Substitutions in a nanobody modelled against L-rhamnose mutarotase

The surface of L-rhamnose mutarotase that this nanobody covers is made of helical segments, the loops beside them and a short stretch of strand. It is rich in acidic side chains, with hydrophobic residues among them. All structures and outcomes described here are computed predictions, and none has been verified by experiment.

Target sequence: MARIAFHLEITDGQREAYRDEHESVPEALEAAYLDSGAGLETYSVFESDGHVFGFMEVDDPERIREVMAESDAQAEWDEVMDPILEPVDGDNQWMDEVYRMV

Starting nanobody sequence: QVQLVESGGGVVQPGRSLRLSCAASGSTLKFNEMGWYRQAPGKQRELVASINYKGTTTNYADSVKGRFTISRDNSKNTMYLQMNSLKPEDTAVYYCYAIYKRITPASDYPPYEYWGQGTQVTVSS

Co-folded model of the target and the binder:
Amino acid sequence: MARIAFHLEITDGQREAYRDEHESVPEALEAAYLDSGAGLETYSVFESDGHVFGFMEVDDPERIREVMAESDAQAEWDEVMDPILEPVDGDNQWMDEVYRMV
Amino acid sequence: QVQLVESGGGVVQPGRSLRLSCAASGSTLKFNEMGWYRQAPGKQRELVASINYKGTTTNYADSVKGRFTISRDNSKNTMYLQMNSLKPEDTAVYYCYAIYKRITPASDYPPYEYWGQGTQVTVSS
Repeated sequence: MARIAFHLEITDGQREAYRDEHESVPEALEAAYLDSGAGLETYSVFESDGHVFGFMEVDDPERIREVMAESDAQAEWDEVMDPILEPVDGDNQWMDEVYRMV
Repeated sequence: QVQLVESGGGVVQPGRSLRLSCAASGSTLKFNEMGWYRQAPGKQRELVASINYKGTTTNYADSVKGRFTISRDNSKNTMYLQMNSLKPEDTAVYYCYAIYKRITPASDYPPYEYWGQGTQVTVSS
């Protein structure tokens, strides 16, 4: 079971918009992840002070990356998120796991 | 459709200044990077300057350092190149470019590249 995590930043003044959009996540987007064959066990997104952290437990993280890269549902979601999130600076969206207790 | 529109090119004498602008029309995309390439006759296209979205990281070709300054105004989705102390060697077609990366961290997905049509800068007496 792999654990993968990422970090994003919300554009100033857009925290409520970020939260509001996650009240109505499209079923097609959720299905793209759940039906991918990746073995997704959990996917949670956390926000504090404009910082977003996503966390997944998954059997096949490469299949998750395929969904992110190739799914039309993901591309449509990215268009919704584009005015709300800051552009990524460099390649360091993904986070290293530095400790695992269990 | 994203279109990058350059302006501000022209013919000037050595030692003078020009200011190039690059406006992204038809788009609300937030570009991760914008910059300028130039191509002189018979030469390969070379990077002149680049700037990240926040304006905190800039890069310059050695041949233009200290003379050229890149900046951007994200509220207008426009990038600028101030070119001071122009030399005949600066004569080229200048192309603006912009890089858009999707927000979701899809490491295998290539970024979108956009290019302007170019504006001529000629430095001669």

Residues are numbered sequentially along each chain, without an antibody numbering scheme. All substitutions are in the binder, and each mutant is built on and compared with the running best, initially the starting nanobody.

The first mutant is Tyr53→Phe/Thr104→Asn. In CDR2, Tyr53 rests against target Pro87, while Thr104 in CDR3 only grazes target Gln74 and Asp78. The variant's predicted affinity is similar to that of the running best, which is retained. Phe53 lies against target Glu86 and Pro87, and Asn104 hydrogen-bonds to target Asp78 and the Met68 backbone. Binder Arg102 loses its own bonds to those same residues, so gains and losses may cancel.

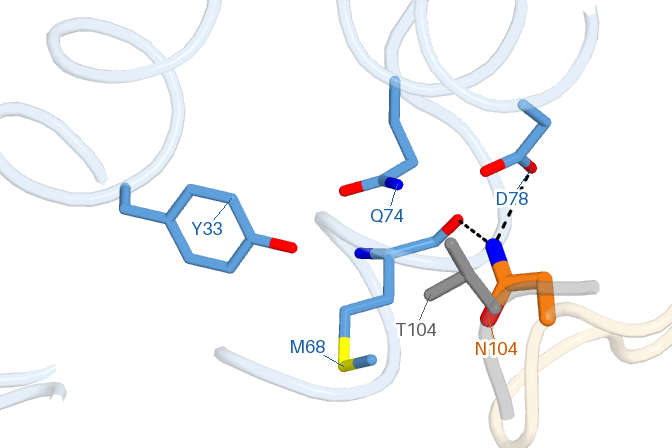
Thr104→Asn near target Tyr33, Met68, Gln74 and Asp78, with the old side chain gray, the new one orange and target residues blue. These views use one predicted model apiece and draw its polar contacts as dashes; the text counts only contacts that most of the models share.

Thr104→Asn recurs in Thr104→Asn/Asp108→Arg, where the CDR3 residue Asp108 has no stable contact to give up. Against the target, this pair makes for a much better predicted binder and becomes the running best. The pose shifts, with Asn104 again bonding to target Met68 and Asp78. Arg108 forms a salt bridge with target Asp72 and a hydrogen bond to the Glu70 backbone, and binder Arg102 now pairs with target Glu79 and Asp82. Exchanging a negative charge for a positive one plausibly suits this acidic surface, although the arginine is not tested alone.

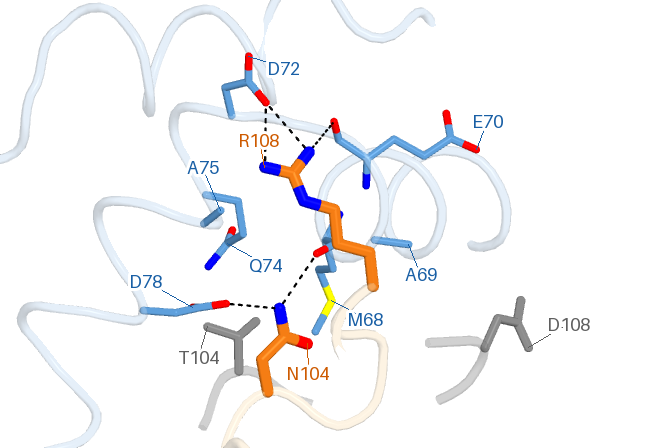
Thr104→Asn/Asp108→Arg with target Met68, Ala69, Glu70, Asp72, Gln74, Ala75 and Asp78.

Arg102→Gly/Ala106→Lys replaces the CDR3 arginine that bridges to target Glu79 and Asp82, along with an alanine nestled against target Met68 and Ala69. Its modelled effect on binding is strongly unfavorable. Gly102 makes only glancing contacts, and Lys106 reaches target Asp91 but sits close to the like charge of target Arg65. The lost salt bridges and the new repulsion could both contribute.

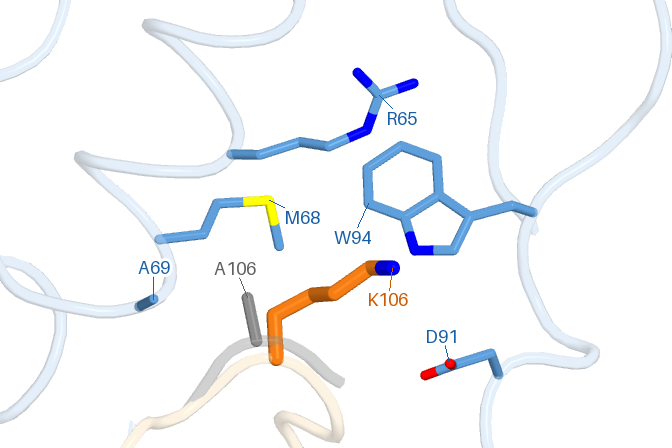
Ala106→Lys with target Arg65, Met68, Ala69, Asp91 and Trp94.

In Tyr53→Val/Pro105→Tyr, the outgoing tyrosine touches target Pro87, and the CDR3 proline lies against target Met68, Gln93 and Trp94. Introducing the pair decreases predicted affinity. Val53 still reaches target Pro87, while Tyr105 contacts target Met68 and Trp94 and hydrogen-bonds to Arg65. The contacts do not clearly explain the decline, though proline's rigidity may help to shape the loop.

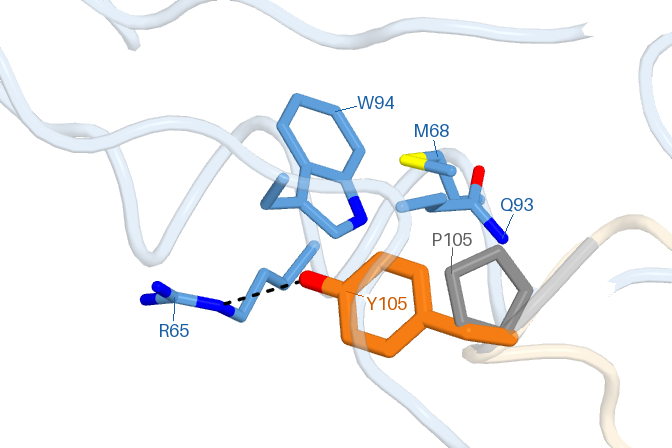
Pro105→Tyr with target Arg65, Met68, Gln93 and Trp94.

Tyr53→Gly/Tyr100→Ser removes the ring on target Pro87 and a CDR3 tyrosine that hydrogen-bonds to target Asp82. This variant has far lower predicted affinity than the running best. Neither small residue keeps a stable contact, and Lys30 in the binder's CDR1 loses its hold on target Thr11, Pro83 and Pro87. Glycine and serine are probably too short to span the gaps left by tyrosine.

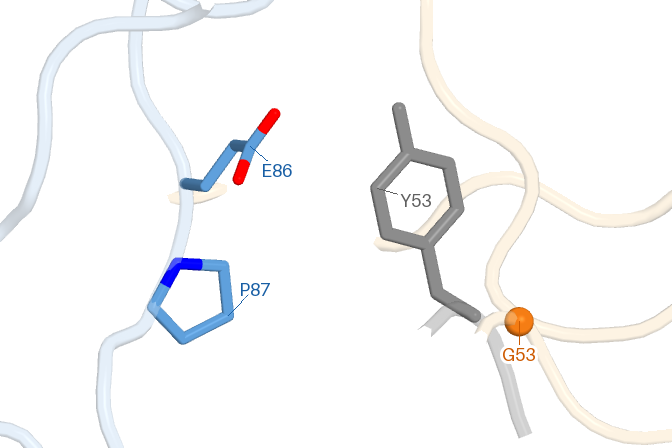
Tyr53→Gly with target Glu86 and Pro87.

The next mutant is Lys30→Tyr/Ile103→Leu. Lys30 hydrogen-bonds to target Thr11 and the backbone of Pro83 and Leu85, while Ile103 in CDR3 sits against target Leu8, Asp82 and Leu85. The pair makes for a much worse binder in the model. Tyr30 lies on target Glu86 and Pro87 without those hydrogen bonds, and Leu103 keeps target Leu8 and Leu85 but exchanges Asp82 for Glu86 and Pro87. Losing an amino group that can serve several acceptors is a plausible cost, though the change of branching at 103 may also matter.

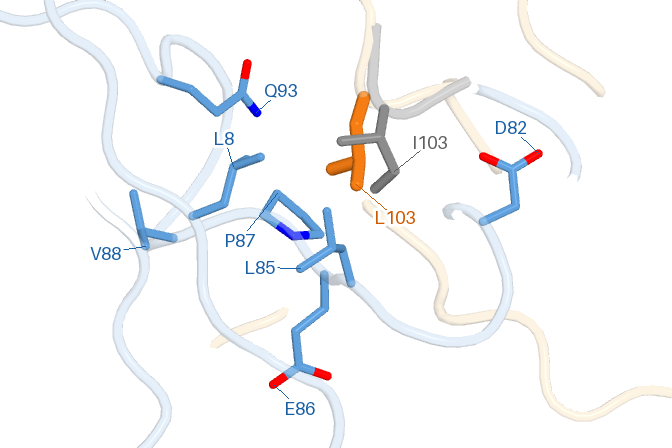
Ile103→Leu with target Leu8, Asp82, Leu85, Glu86, Pro87, Val88 and Gln93.

Tyr100→Glu/Asn104→Ile alters the residues that hydrogen-bond to target Asp82 and to target Met68 and Asp78, respectively. The predicted effect on binding is highly unfavorable. The model cannot place this mutant reliably, so no new contacts can be assigned. On chemical grounds, glutamate could repel target Asp82, and the isoleucine side chain cannot hydrogen-bond.

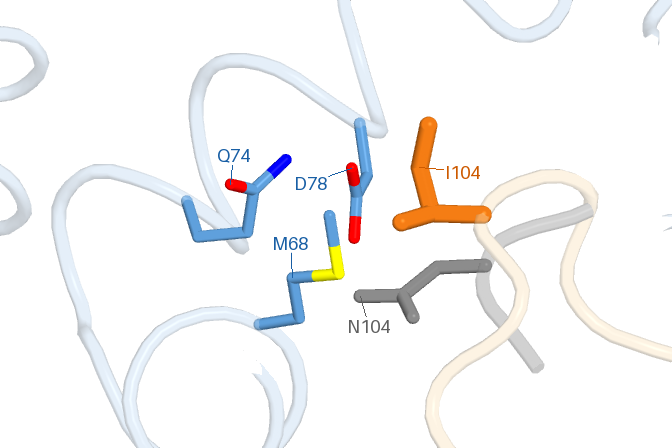
Asn104→Ile with target Met68, Gln74 and Asp78.

In Lys54→Arg/Tyr112→Glu, the CDR2 lysine forms a salt bridge with target Glu9, whereas Tyr112 in CDR3 has no persistent contact. Introducing these substitutions increases predicted affinity, and the mutant becomes the running best. Arg54 keeps the salt bridge, and Glu112 stays clear of the target. Elsewhere, binder Tyr53 gains a hydrogen bond to target Glu86, binder Ile103 gains a backbone hydrogen bond to target Asp82, and binder Arg102 lets go of Asp82. The benefit may come from this resettling, but cannot be assigned to either substitution.

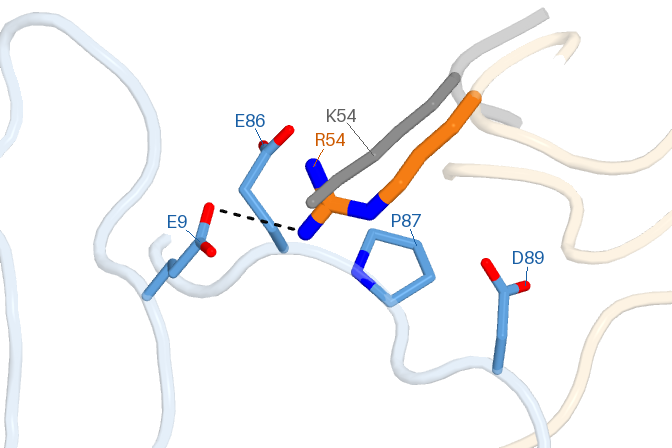
Lys54→Arg with target Glu9, Glu86, Pro87 and Asp89.

Thr56→Glu/Ser107→Ala changes peripheral residues: Thr56 in CDR2 brushes target Asp89, and Ser107 in CDR3 brushes target Met68. Predicted affinity is much lower than for the running best, and no reliable binding pose emerges. Such light contacts do not account for the drop. Glutamate might be repelled by target Asp89, or the serine might support the loop's conformation.

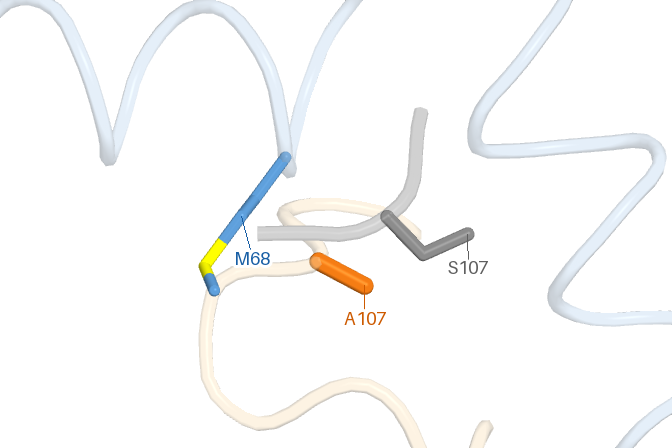
Ser107→Ala beside target Met68.

Asn52→Gln/Arg102→Gly involves a CDR2 hydrogen bond to target Asp89 and the salt bridge to target Glu79. The combination makes for a worse predicted binder. Gln52 touches target Asp89 without bonding to it, and Gly102 has no lasting contact. Each position thus gives up a polar interaction with a carboxylate, and either loss could be responsible.

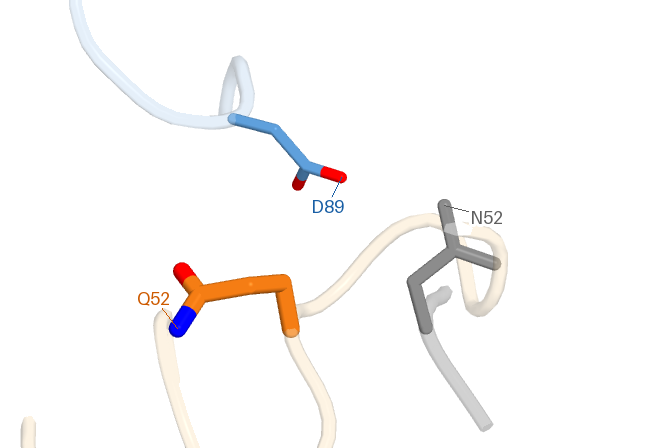
Asn52→Gln beside target Asp89.

Asn52→Gln/Pro111→Gly pairs the same change opposite target Asp89 with one at a CDR3 proline that has no steady contact. The computed effect on binding is unfavorable. Gln52 again lacks the hydrogen bond, suggesting that its extra methylene misplaces the amide. Gly111 does not engage the target but may loosen the loop, as binder Arg108 switches its salt bridge from target Asp72 to Glu70.

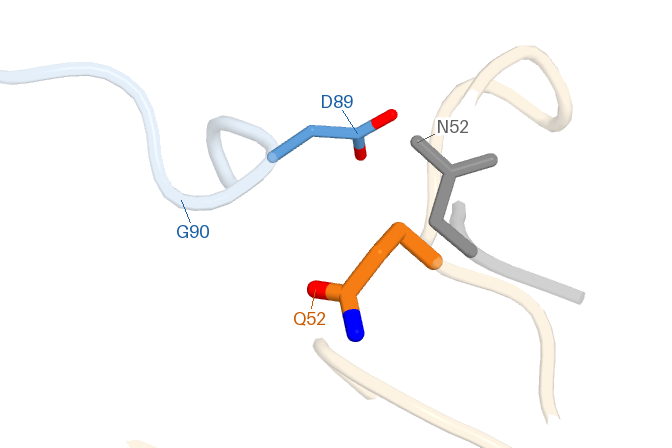
Asn52→Gln with target Asp89 and Gly90.

In Tyr100→Phe/Ala106→Thr, the original residues hydrogen-bond to target Asp82 and rest on target Met68 and Ala69, respectively. Introducing the pair lowers predicted affinity. Phe100 still touches target Asp82 but has no hydroxyl to bond with it. Thr106 keeps only target Ala69, and binder Pro105 comes away from target Met68. Both the missing hydroxyl and the added bulk are plausible causes.

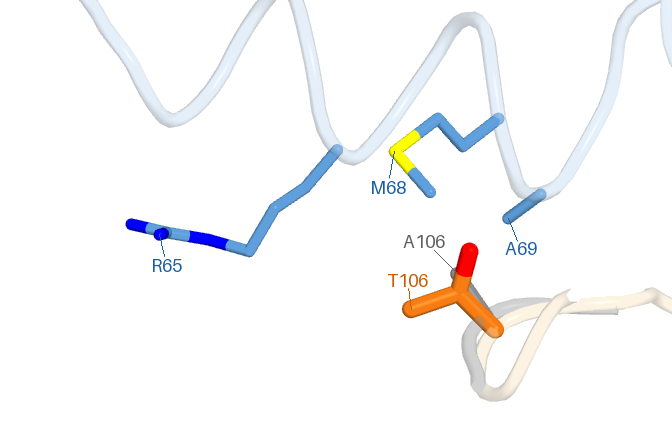
Ala106→Thr with target Arg65, Met68 and Ala69.

Ala106→Thr/Ser107→Ala changes adjacent residues, the alanine on target Met68 and Ala69 and the serine at the edge of Met68. The variant's predicted affinity falls far below that of the running best. Thr106, Ala107 and binder Pro105 all lose touch with target Met68, and binder Tyr53 loses its bond to target Glu86. This part of CDR3 appears sensitive to even small changes in shape.

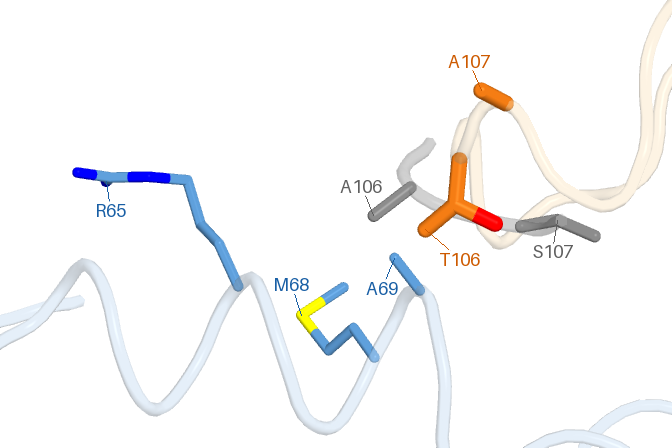
Ala106→Thr/Ser107→Ala with target Arg65, Met68 and Ala69.

Arg54→Tyr/Asn104→Trp puts aromatic rings in place of the salt bridge to target Glu9 and the hydrogen bonds to target Met68 and Asp78. This makes for a far poorer predicted binder. Tyr54 bonds to the target Pro87 backbone and touches Asp89. Trp104 spreads across target Phe6, Met68, Gln74, Gln93 and Trp94, while binder Ile103 parts from target Asp82. The broader packing apparently does not repay the polar interactions lost.

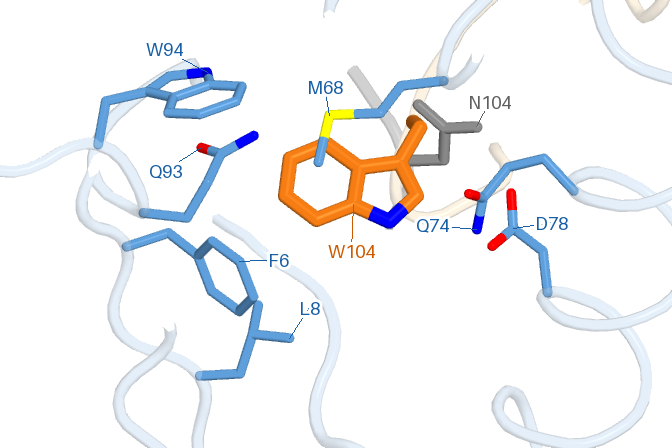
Asn104→Trp with target Phe6, Leu8, Met68, Gln74, Asp78, Gln93 and Trp94.

Asn52→Asp/Ser107→Thr alters the amide bonded to target Asp89 and the serine that skims target Met68. The predicted effect on binding is markedly unfavorable. Asp52 places a negative charge beside target Asp89, and Thr107 makes no stable contact. Repulsion in place of a hydrogen bond is a likely cost, although a contribution from position 107 cannot be excluded.

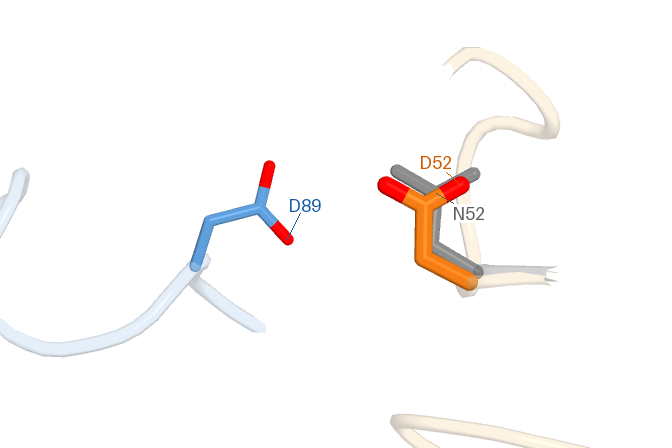
Asn52→Asp beside target Asp89.

Tyr100→Ser/Arg102→His replaces the binder's partners for target Asp82 and Glu79. Introducing the pair sharply reduces predicted affinity. The pose shifts: Ser100 has no steady contact, His102 only skims target Pro87 and Gln93, and binder Tyr53 leaves target Glu86 and Pro87. Serine is short and histidine mostly uncharged, so probably neither can hold the acidic helix as its predecessor does.

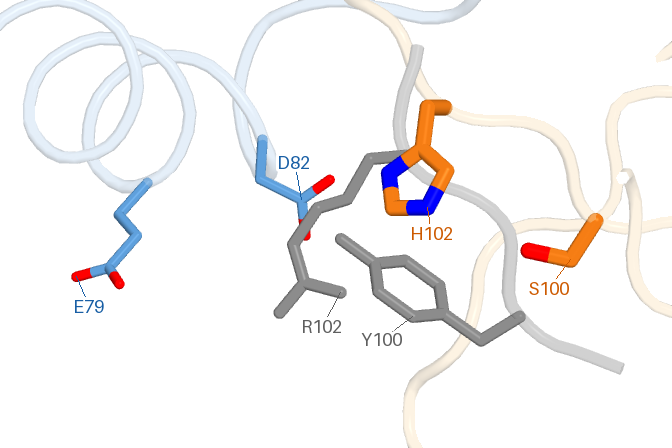
Tyr100→Ser/Arg102→His with target Glu79 and Asp82.

Arg54→Trp/Arg108→Glu exchanges the arginines paired with target Glu9 and Asp72. This variant has much lower predicted affinity than the running best. Trp54 lies against target Glu86 and Asp89 and bonds to the Pro87 backbone, while Glu108 touches target Ala69 and faces the like charge of Glu70. Both salt bridges are gone, consistent with a preference for positive charge at these sites.

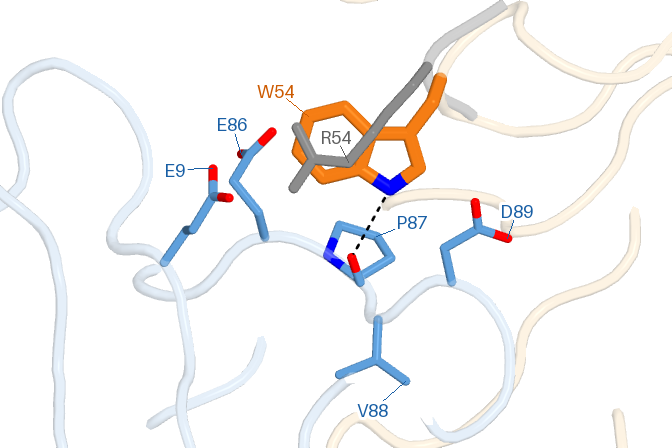
Arg54→Trp with target Glu9, Glu86, Pro87, Val88 and Asp89.

In Tyr53→Leu/Ala106→Leu, the tyrosine hydrogen-bonds to target Glu86 and covers Pro87, and the alanine rests on target Met68 and Ala69. The pair makes for a weaker binder in the model. Leu53 merely touches target Glu86, and Leu106 contacts target Arg65 and Met68 instead of Ala69. Leucine may be a poor substitute for a flat ring at 53, too large at 106, or both.

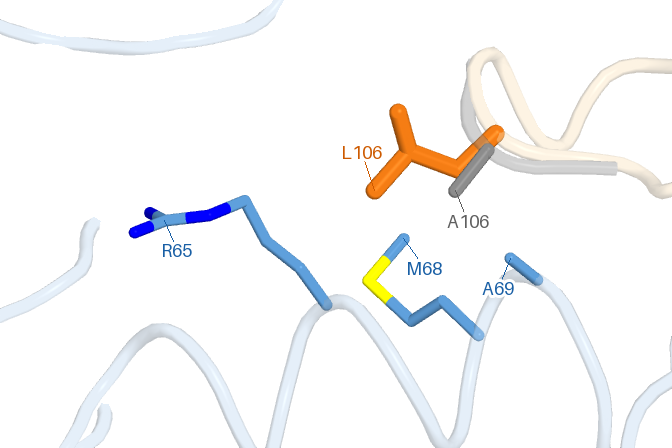
Ala106→Leu with target Arg65, Met68 and Ala69.

The best design overall carries Lys54→Arg/Thr104→Asn/Asp108→Arg/Tyr112→Glu. It is predicted to bind far better than the starting nanobody, and its interface is modelled with confidence.

Final nanobody sequence: QVQLVESGGGVVQPGRSLRLSCAASGSTLKFNEMGWYRQAPGKQRELVASINYRGTTTNYADSVKGRFTISRDNSKNTMYLQMNSLKPEDTAVYYCYAIYKRINPASRYPPEEYWGQGTQVTVSS

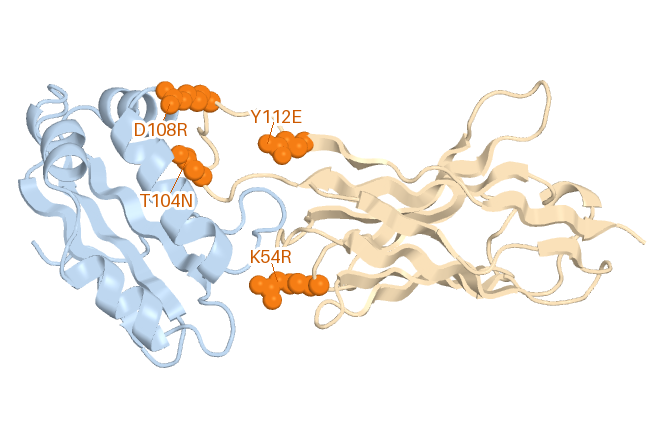
The whole final complex, with the target pale blue, the binder pale orange and side chains that differ from the start as orange spheres.

Because every mutant changes a pair of residues, the preferences of individual positions remain inferences. The predictions favor a binder that meets the target's acidic groups with positive charges: arginines at 54, 102 and 108, facing target Glu9, Glu79 and Asp72. They also favor hydrogen-bond donors of suitable reach, namely Lys30 for target Thr11 and the Pro83 backbone, Asn52 for target Asp89, Tyr100 for target Asp82, and Asn104 for target Asp78 and the Met68 backbone.

For packing, the predictions favor an aromatic ring at binder position 53 over target Pro87, Ile103 against target Leu85, and compact Pro105 and Ala106 around target Met68. Binder Ser107 seems worth keeping despite its slight contact, since every mutant that changes it fares much worse. The changes to avoid, according to the model, are acidic residues facing target Asp89, Asp82 or Glu70, added bulk or positive charge near target Arg65, truncation of the contacting tyrosines or Arg102, and large rings in place of salt bridges or well-placed amides.